The target is a bacterial pectate lyase.

Target sequence: MHCLGTCTLLNVWWEDVGEDAATFKGTSASQTMTIDGGGARKASDKVFQHNGPGTMYIRNFQVNDFGKLYRSCGNCKTQYKRNVVVDNVTATVPGKTLVGINTNYGDTAKLTRITIVGDSSRKIVPCEKYKGVTSGEPTKTGSGPDSTNCLYTTANITYQ

Starting minibinder: RDAVVDPAADHVVLGFPNPLNLDDADIAALRRQLARHLPGADVEKLVREPARRSSRRRAARFRLEVDGETVRVLVIENPRF

Backbone model:
């Protein structure tokens, strides 16, 4: 599924995502993709890909068996500041990362009301930081909360 | 499931059990979901549009007004969990 501009997905479910469930390909920083309700399983790479500028909202969503819930494009030919807002999401193991963002382009991720299920060793990374590129491969630079890019605290995450 | 959607601006995609066999109760449920998620939606003016073969996806198509702007709605089939 590709959204080429502002779009809204309501109560959409993916049983077996494979690589990517949906991609936001907006063209303006004022455009948004909103996900409200639904869920995804078996996302070997990522559930949501963000290629254009603008903001993605992910609310009231369930994910299990996933690589990433959200990835800001690490190696798109044109790069942008991208924002993601994740609120009231339940992530169930197995899984690797909730959001991956490129800090060198000023990306932000806001995480609120996150529930992580079955991750007793706390291996799921809520926010993973990259140096994005316009060709070749991005580099992982770190993870965890901060005041600039990964905008959350441990109070925003509940482990069950 | 894997619906390919390339919407223009102001497109809404909504997952539903049986989008190709919508009865009156299903239309009422659709209106309630649209009213819940789209503030300013005039759900009583929900209009069904003809099927589009070019999409190659099984979906019901509608339009309605949200704050006086026309919004297109694509209703797709959700998988069974």
């Amino acid at each position: 599924m590709h959204c080429l501009g502002t779009c809204t997905l309501l109560n959409v479910w993916w049983e077996d995502v494979g690589e990517d469930a949906a991609t936001f390909k907006g063209t303006s920083a004022s455009q948004t993709m909103t996900i409200d309700g639904g869920g995804a399983r078996k996302a070997s790479d990522k559930v949501f890909q963000h290629n254009g500028p603008g903001t993605m909202y992910i609310r009231n969503f369930q994910v299990n068996d996933f690589g990433k819930l959200y990835r800001s494009c690490g190696n798109c030919k044109t790069q942008y500041k991208r924002n993601v807002v994740v609120d009231n999401v339940t992530a169930t193991v197995p899984g690797k990362t909730l959001v991956g963002i490129n800090t060198n382009y000023g990306d932000t991720a806001k995480l609120t009301r996150i529930t992580i299920v079955g991750d007793s060793s706390r291996k799921i990374v809520p926010c993973e930081k990259y140096k994005g590129v316009t060709s070749g491969e991005p580099t992982k630079t770190g993870s965890g909360p901060d005041s600039t890019n990964c905008l959350y605290t441990t109070a925003n995450i509940t482990y069950q | 499931r894997d619906a390919v959607v390339d919407p223009a601006a102001d497109h809404v995609v909504l997952g539903f059990p049986n989008p190709l066999n919508l009865d009156d109760a299903d239309i009422a449920a659709l209106r309630r979901q649209l009213a819940r998620h789209l503030p300013g939606a005039d759900v009583e003016k929900l209009v069904r549009e003809p099927a589009r073969r070019s999409s190659r996806r099984r979906a019901a198509r509608f339009r309605l007004e949200v704050d006086g702007e026309t919004v297109r709605v694509l209703v797709i089939e959700n998988p069974r969990f």

All structures and outcomes here come from computer predictions of the complex and its interface, not from measurements.

The first variant puts asparagine in place of the binder's Asp6, which grazes target His2, and histidine in place of Asn78. That loop asparagine hydrogen-bonds to the backbone of target Asn11 and Trp13 and packs against Trp13. The variant ranks lower than the starting design, which remains the baseline. No reliable pose emerges, though histidine may be too bulky to reproduce those bonds.

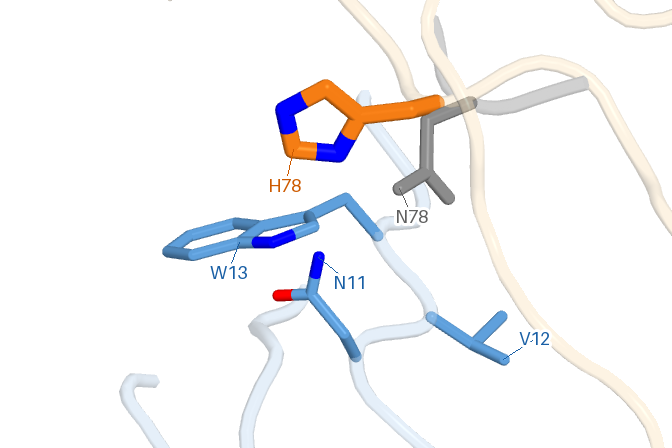
Histidine in place of Asn78 near target Asn11, Val12 and Trp13, with the old side chain gray, the new orange and target residues blue. Dashes in these pictures mark polar contacts in a single prediction; only those that persist from model to model count as bonds in the text.

Next come serine in place of His11 and aspartate in place of Leu14, both in the binder's second strand. His11 pairs backbones with target Thr8, and Leu14 rests against target Leu10. The result is a far poorer predicted binder. Its placement is uncertain, but a charge beside the nonpolar Leu10 would plausibly be costly.

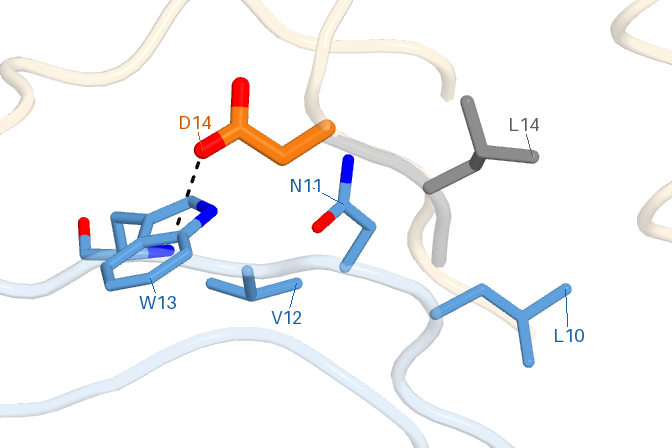
Aspartate in place of Leu14, with target Leu10 through Trp13.

Another variant has tyrosine in place of Val5, a first-strand residue backbone-bonded to target His2, and tryptophan in place of Pro79, which lies against target Trp13, Trp14 and Glu15. The pair is computed to be unfavorable. Tyrosine packs along target Met1 to Cys3, while tryptophan packs and hydrogen-bonds only with Glu15. Binder Asn78 also loses its bond to target Asn11, so the larger rings may unsettle more than they add.

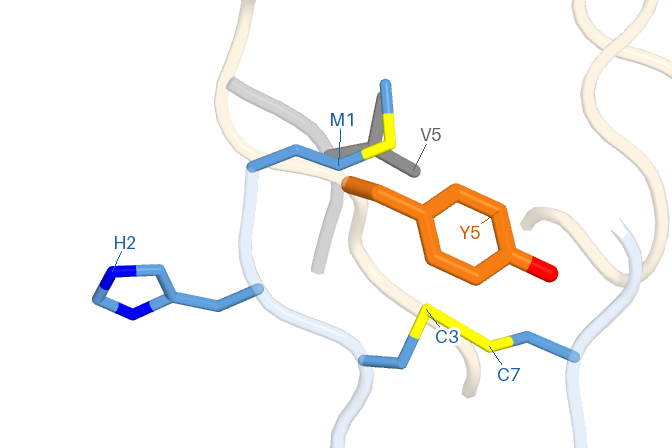
Tyrosine in place of Val5, with target Met1, His2, Cys3 and Cys7.

Aspartate in place of the backbone-binding Asn78 comes with methionine in place of Arg80, which skims target Glu15. This variant ranks lower, and the model cannot place it with confidence. Aspartate lacks asparagine's side-chain hydrogen-bond donor, which may matter here.

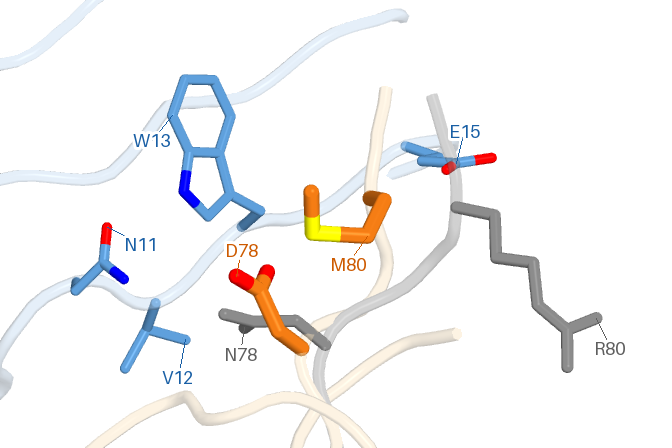
Aspartate and methionine in place of Asn78 and Arg80, with target Asn11 through Trp13 and Glu15.

Leucine in place of Asn78 tests the contact with target Asn11 and Trp13 alone. The edit is computed to be strongly unfavorable, and no dependable pose results. Leucine is similar in size but cannot hydrogen-bond through its side chain, suggesting that the polar link to the target backbone matters.

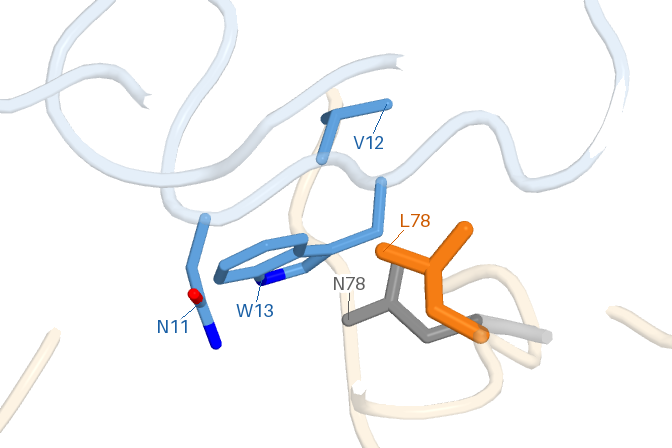
Leucine in place of Asn78, with target Asn11 through Trp13.

Isoleucine in place of Asp6, at the edge of target His2, accompanies alanine in place of Gly15, which pairs backbones with target Leu10. The variant is a poorer predicted binder. With its pose unresolved, contacts cannot explain why.

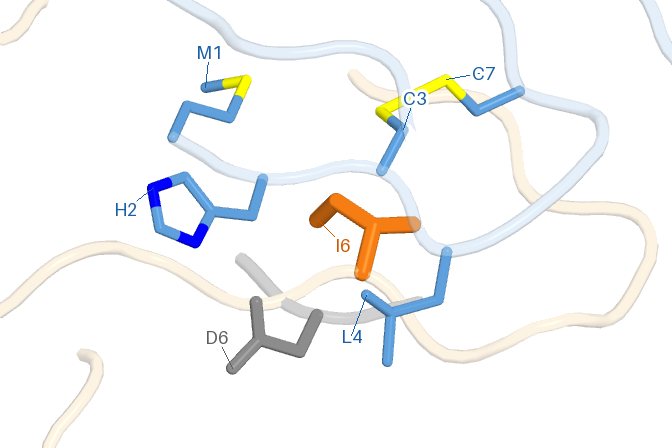
Isoleucine in place of Asp6, with target Met1 through Leu4 and Cys7.

Aspartate in place of Leu14 returns, now with alanine in place of Pro79. The old residues pack against target Leu10 and the Trp13 to Glu15 stretch, respectively. This combination ranks far lower and has no trustworthy pose. Both variants with Asp14 suffer heavily, which casts suspicion on the charge, though neither isolates it.

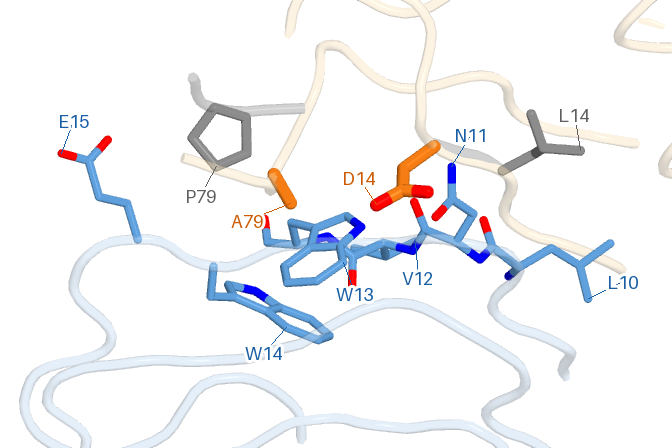
Aspartate and alanine in place of Leu14 and Pro79, overlaid on the baseline pose, with target Leu10 through Glu15.

The next edits are glutamine in place of Leu14, the neighbor of target Leu10, and phenylalanine in place of Asn78, the link to the target backbone. They are computed to be unfavorable, with the placement again uncertain. Either could be responsible: one makes a nonpolar contact polar, and the other removes a hydrogen-bonding group.

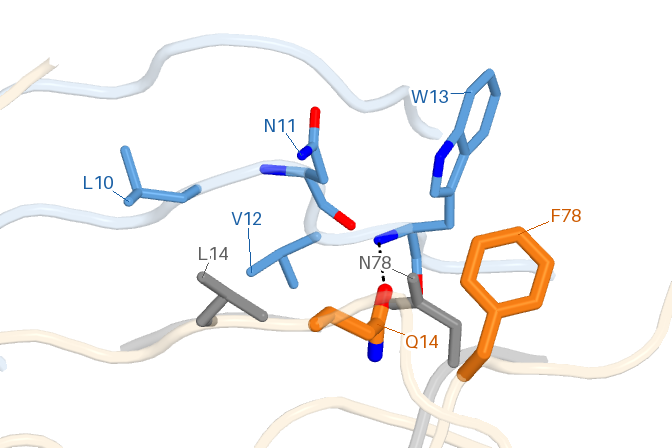
Glutamine and phenylalanine in place of Leu14 and Asn78, with target Leu10 through Trp13.

Glutamate in place of Asn78, bonded to target Asn11 and Trp13, is paired with tyrosine in place of Arg80, near target Glu15. The variant ranks lower and settles into no clear pose. A longer, charged side chain may be a poor substitute for the compact amide.

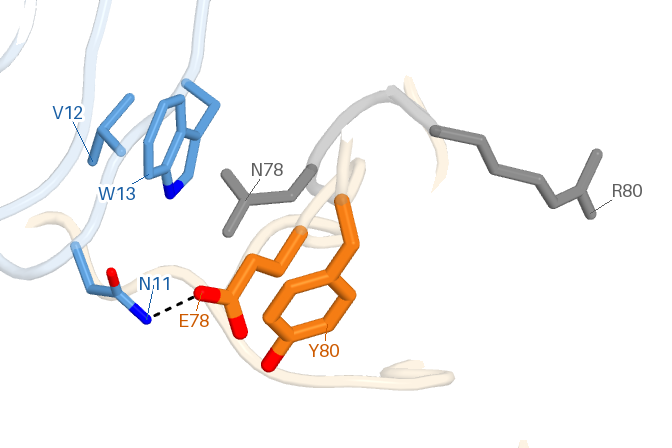
Glutamate and tyrosine in place of Asn78 and Arg80, with target Asn11 through Trp13.

Phenylalanine in place of Pro7 and glycine in place of Ala9 alter the first strand and the following loop. Pro7 only brushes target His2 through Gly5, and Ala9 brushes target Thr6. This is a better predicted binder and becomes the baseline. Phe7 packs on target Met1 and forms backbone hydrogen bonds with His2 and Leu4, while Gly9 makes little contact. Binder Asp6 gains a bond to target His2, and His11 to target Thr6. Proline has no backbone NH, so replacing it probably helps the strands pair, although glycine's flexibility may contribute.

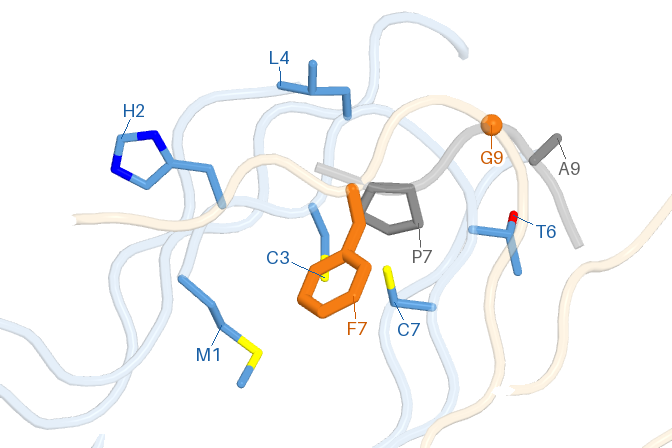
Phenylalanine and glycine in place of Pro7 and Ala9, with target Met1 through Leu4, Thr6 and Cys7.

On this baseline come phenylalanine in place of His37, a helix residue against target Leu10 and Asp36, and asparagine in place of Phe81, which rests on target Trp14. The variant ranks far lower. Phe37 keeps that packing and reaches target Asn11, to which Asn81 hydrogen-bonds. However, binder Asp10 and His11 lose their bonds to target Thr6, and binder Arg80 approaches the likewise positive target Arg41. These shifts may outweigh the gains.

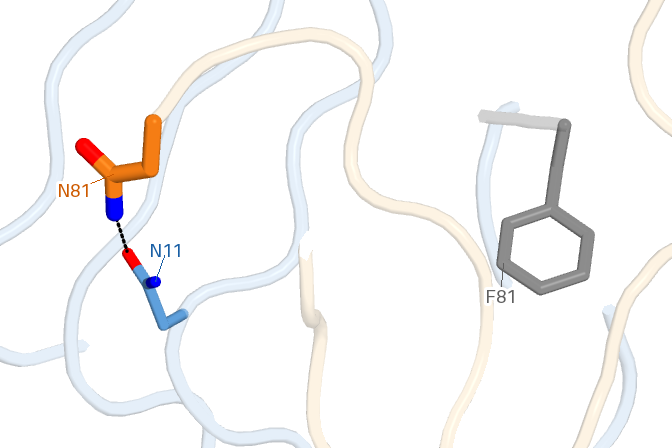
Asparagine in place of Phe81 near target Asn11, with the baseline binder overlaid on the new pose.

Isoleucine in place of Val13, which pairs backbones with target Thr8 and Leu10, comes with leucine in place of Gln33, a helix residue without a consistent target contact. The pair is computed to be favorable, and both edits are kept. Ile13 preserves the pairing and packs against target Met1 and Leu9, while Leu33 makes no lasting contact. The extra carbon at position 13 may fill this nonpolar patch better. Elsewhere, binder Phe81 leaves target Trp14 and Arg80 moves near target Arg41.

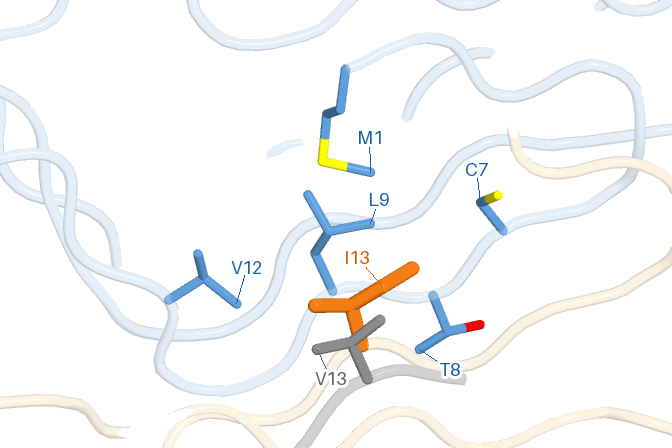
Isoleucine in place of Val13, with target Met1, Cys7, Thr8, Leu9 and Val12.

Glutamate in place of His37 changes a residue that packs against target Leu10 and Asp36 and hydrogen-bonds to Asp36. This single edit gives a poorer predicted binder. Glutamate still touches Leu10, but it trades the hydrogen bond for a negative charge beside Asp36, and repulsion is the likely cost.

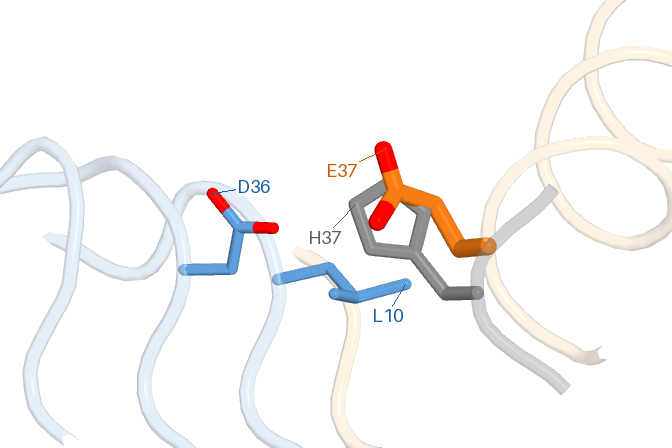
Glutamate in place of His37, with target Leu10 and Asp36.

Leucine in place of Phe81 alters the terminal residue, which currently has no stable target contact. The ranking is essentially unchanged, so the baseline stands. Leucine merely grazes target Asn11, suggesting that the position contributes little in this arrangement.

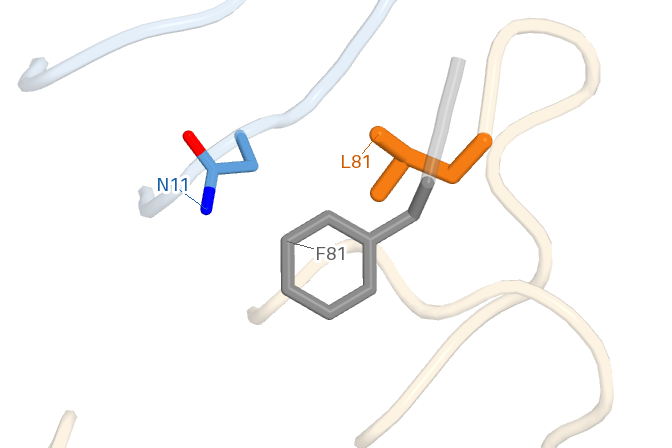
Leucine in place of Phe81, with target Asn11.

Arginine in place of Pro79 and proline in place of Arg80 swap two neighbors. Pro79 now just skims target Glu15, while Arg80 lies against target Trp13 and near Arg41. The swap ranks higher and is carried forward. Pro80 keeps the Trp13 packing, Arg79 makes only light contact, and binder Phe81 settles against target Trp13, Trp14 and Glu15. Relieved repulsion and a better seated tail probably outweigh Asn78's lost bond to target Asn11.

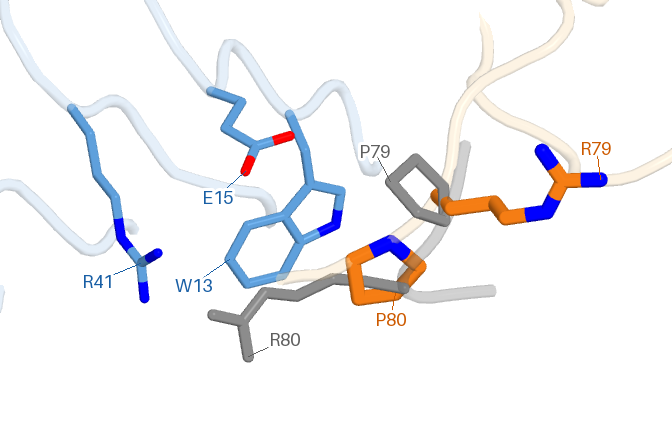
Arginine and proline in place of Pro79 and Arg80, with target Trp13, Glu15 and Arg41.

Next are tryptophan in place of Phe7, which packs on target Met1 and bonds to His2 and Leu4, and methionine in place of Asn78, which packs and bonds with target Trp13. They are computed to be unfavorable. Trp7 retains only the Leu4 bond, and Met78 packs against target Val12 and Trp13 without hydrogen-bonding. Added bulk apparently does not repay the lost bonds.

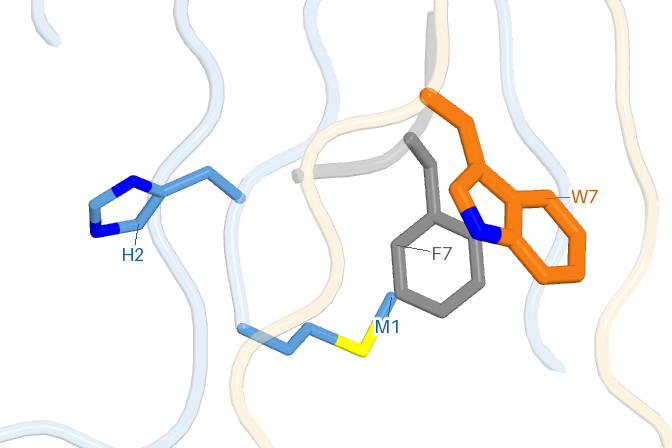
Tryptophan in place of Phe7, with target Met1 and His2.

Arginine in place of Asp10 and serine in place of Asn78 change loop residues bonded to the backbone of target Thr6 and Trp13, respectively. A better predicted binder results, and it becomes the baseline. Arg10 packs on Thr6, and Ser78 keeps the Trp13 bond, although binder His37 loses its bond to target Asp36. A small, neutral hydrogen-bonding group seems sufficient at position 78, but either edit could supply the gain.

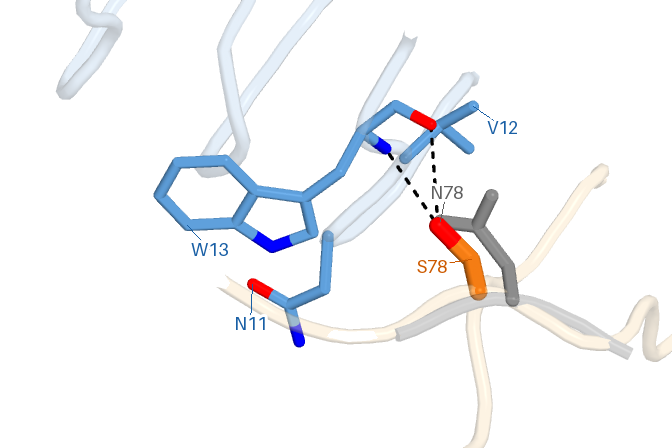
Serine in place of Asn78, with target Asn11 through Trp13.

Isoleucine in place of Leu14 reshapes the side chain lying against target Leu10. The variant ranks higher and is kept. Its contact is the same, so the cause is unclear, though β-branched residues generally suit strands and isoleucine keeps the site nonpolar.

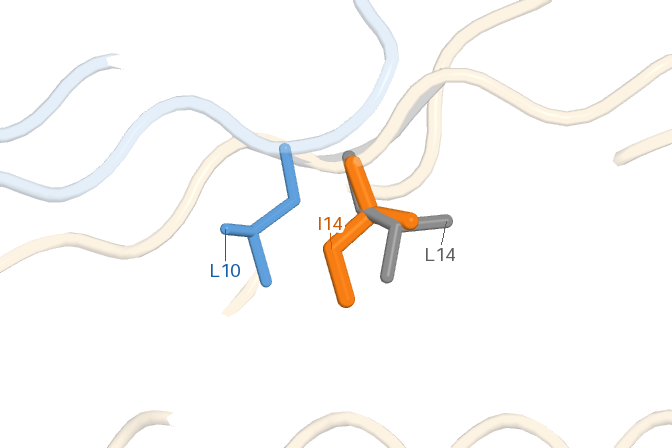
Isoleucine in place of Leu14, with target Leu10.

This last variant is the best overall, ranking far above the start with a confidently predicted interface. It carries Phe7, Gly9, Arg10, Ile13, Ile14, Leu33, Ser78, Arg79 and Pro80.

Final sequence: RDAVVDFAGRHVIIGFPNPLNLDDADIAALRRLLARHLPGADVEKLVREPARRSSRRRAARFRLEVDGETVRVLVIESRPF

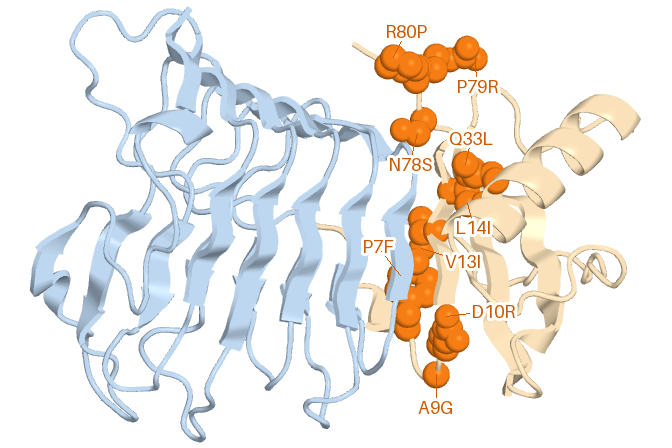
The final complex, with the target pale blue, the binder pale orange and changed side chains as orange spheres.

The predictions favor a binder that pairs backbones along target His2 to Leu10, through binder positions 5, 7, 11, 13 and 15. Nonpolar side chains reinforce this pairing: Phe7 and Ile13 against target Met1, Ile13 against Leu9, and Val12, Ile14 and, in the final model, Leu33 around Leu10. Binder His37 suits the spot between target Leu10 and Asp36.

At target Trp13, the models prefer a small, neutral hydrogen-bonding residue at binder position 78, with Pro80 and Phe81 packing alongside, though Phe81 is replaceable before the tail is seated. They argue against proline at position 7, polar or charged residues at 14, and bulky, nonpolar or acidic ones at 78, although most of those comparisons involve paired edits. They also disfavor a negative charge beside target Asp36 and, more tentatively, a positive one near target Arg41.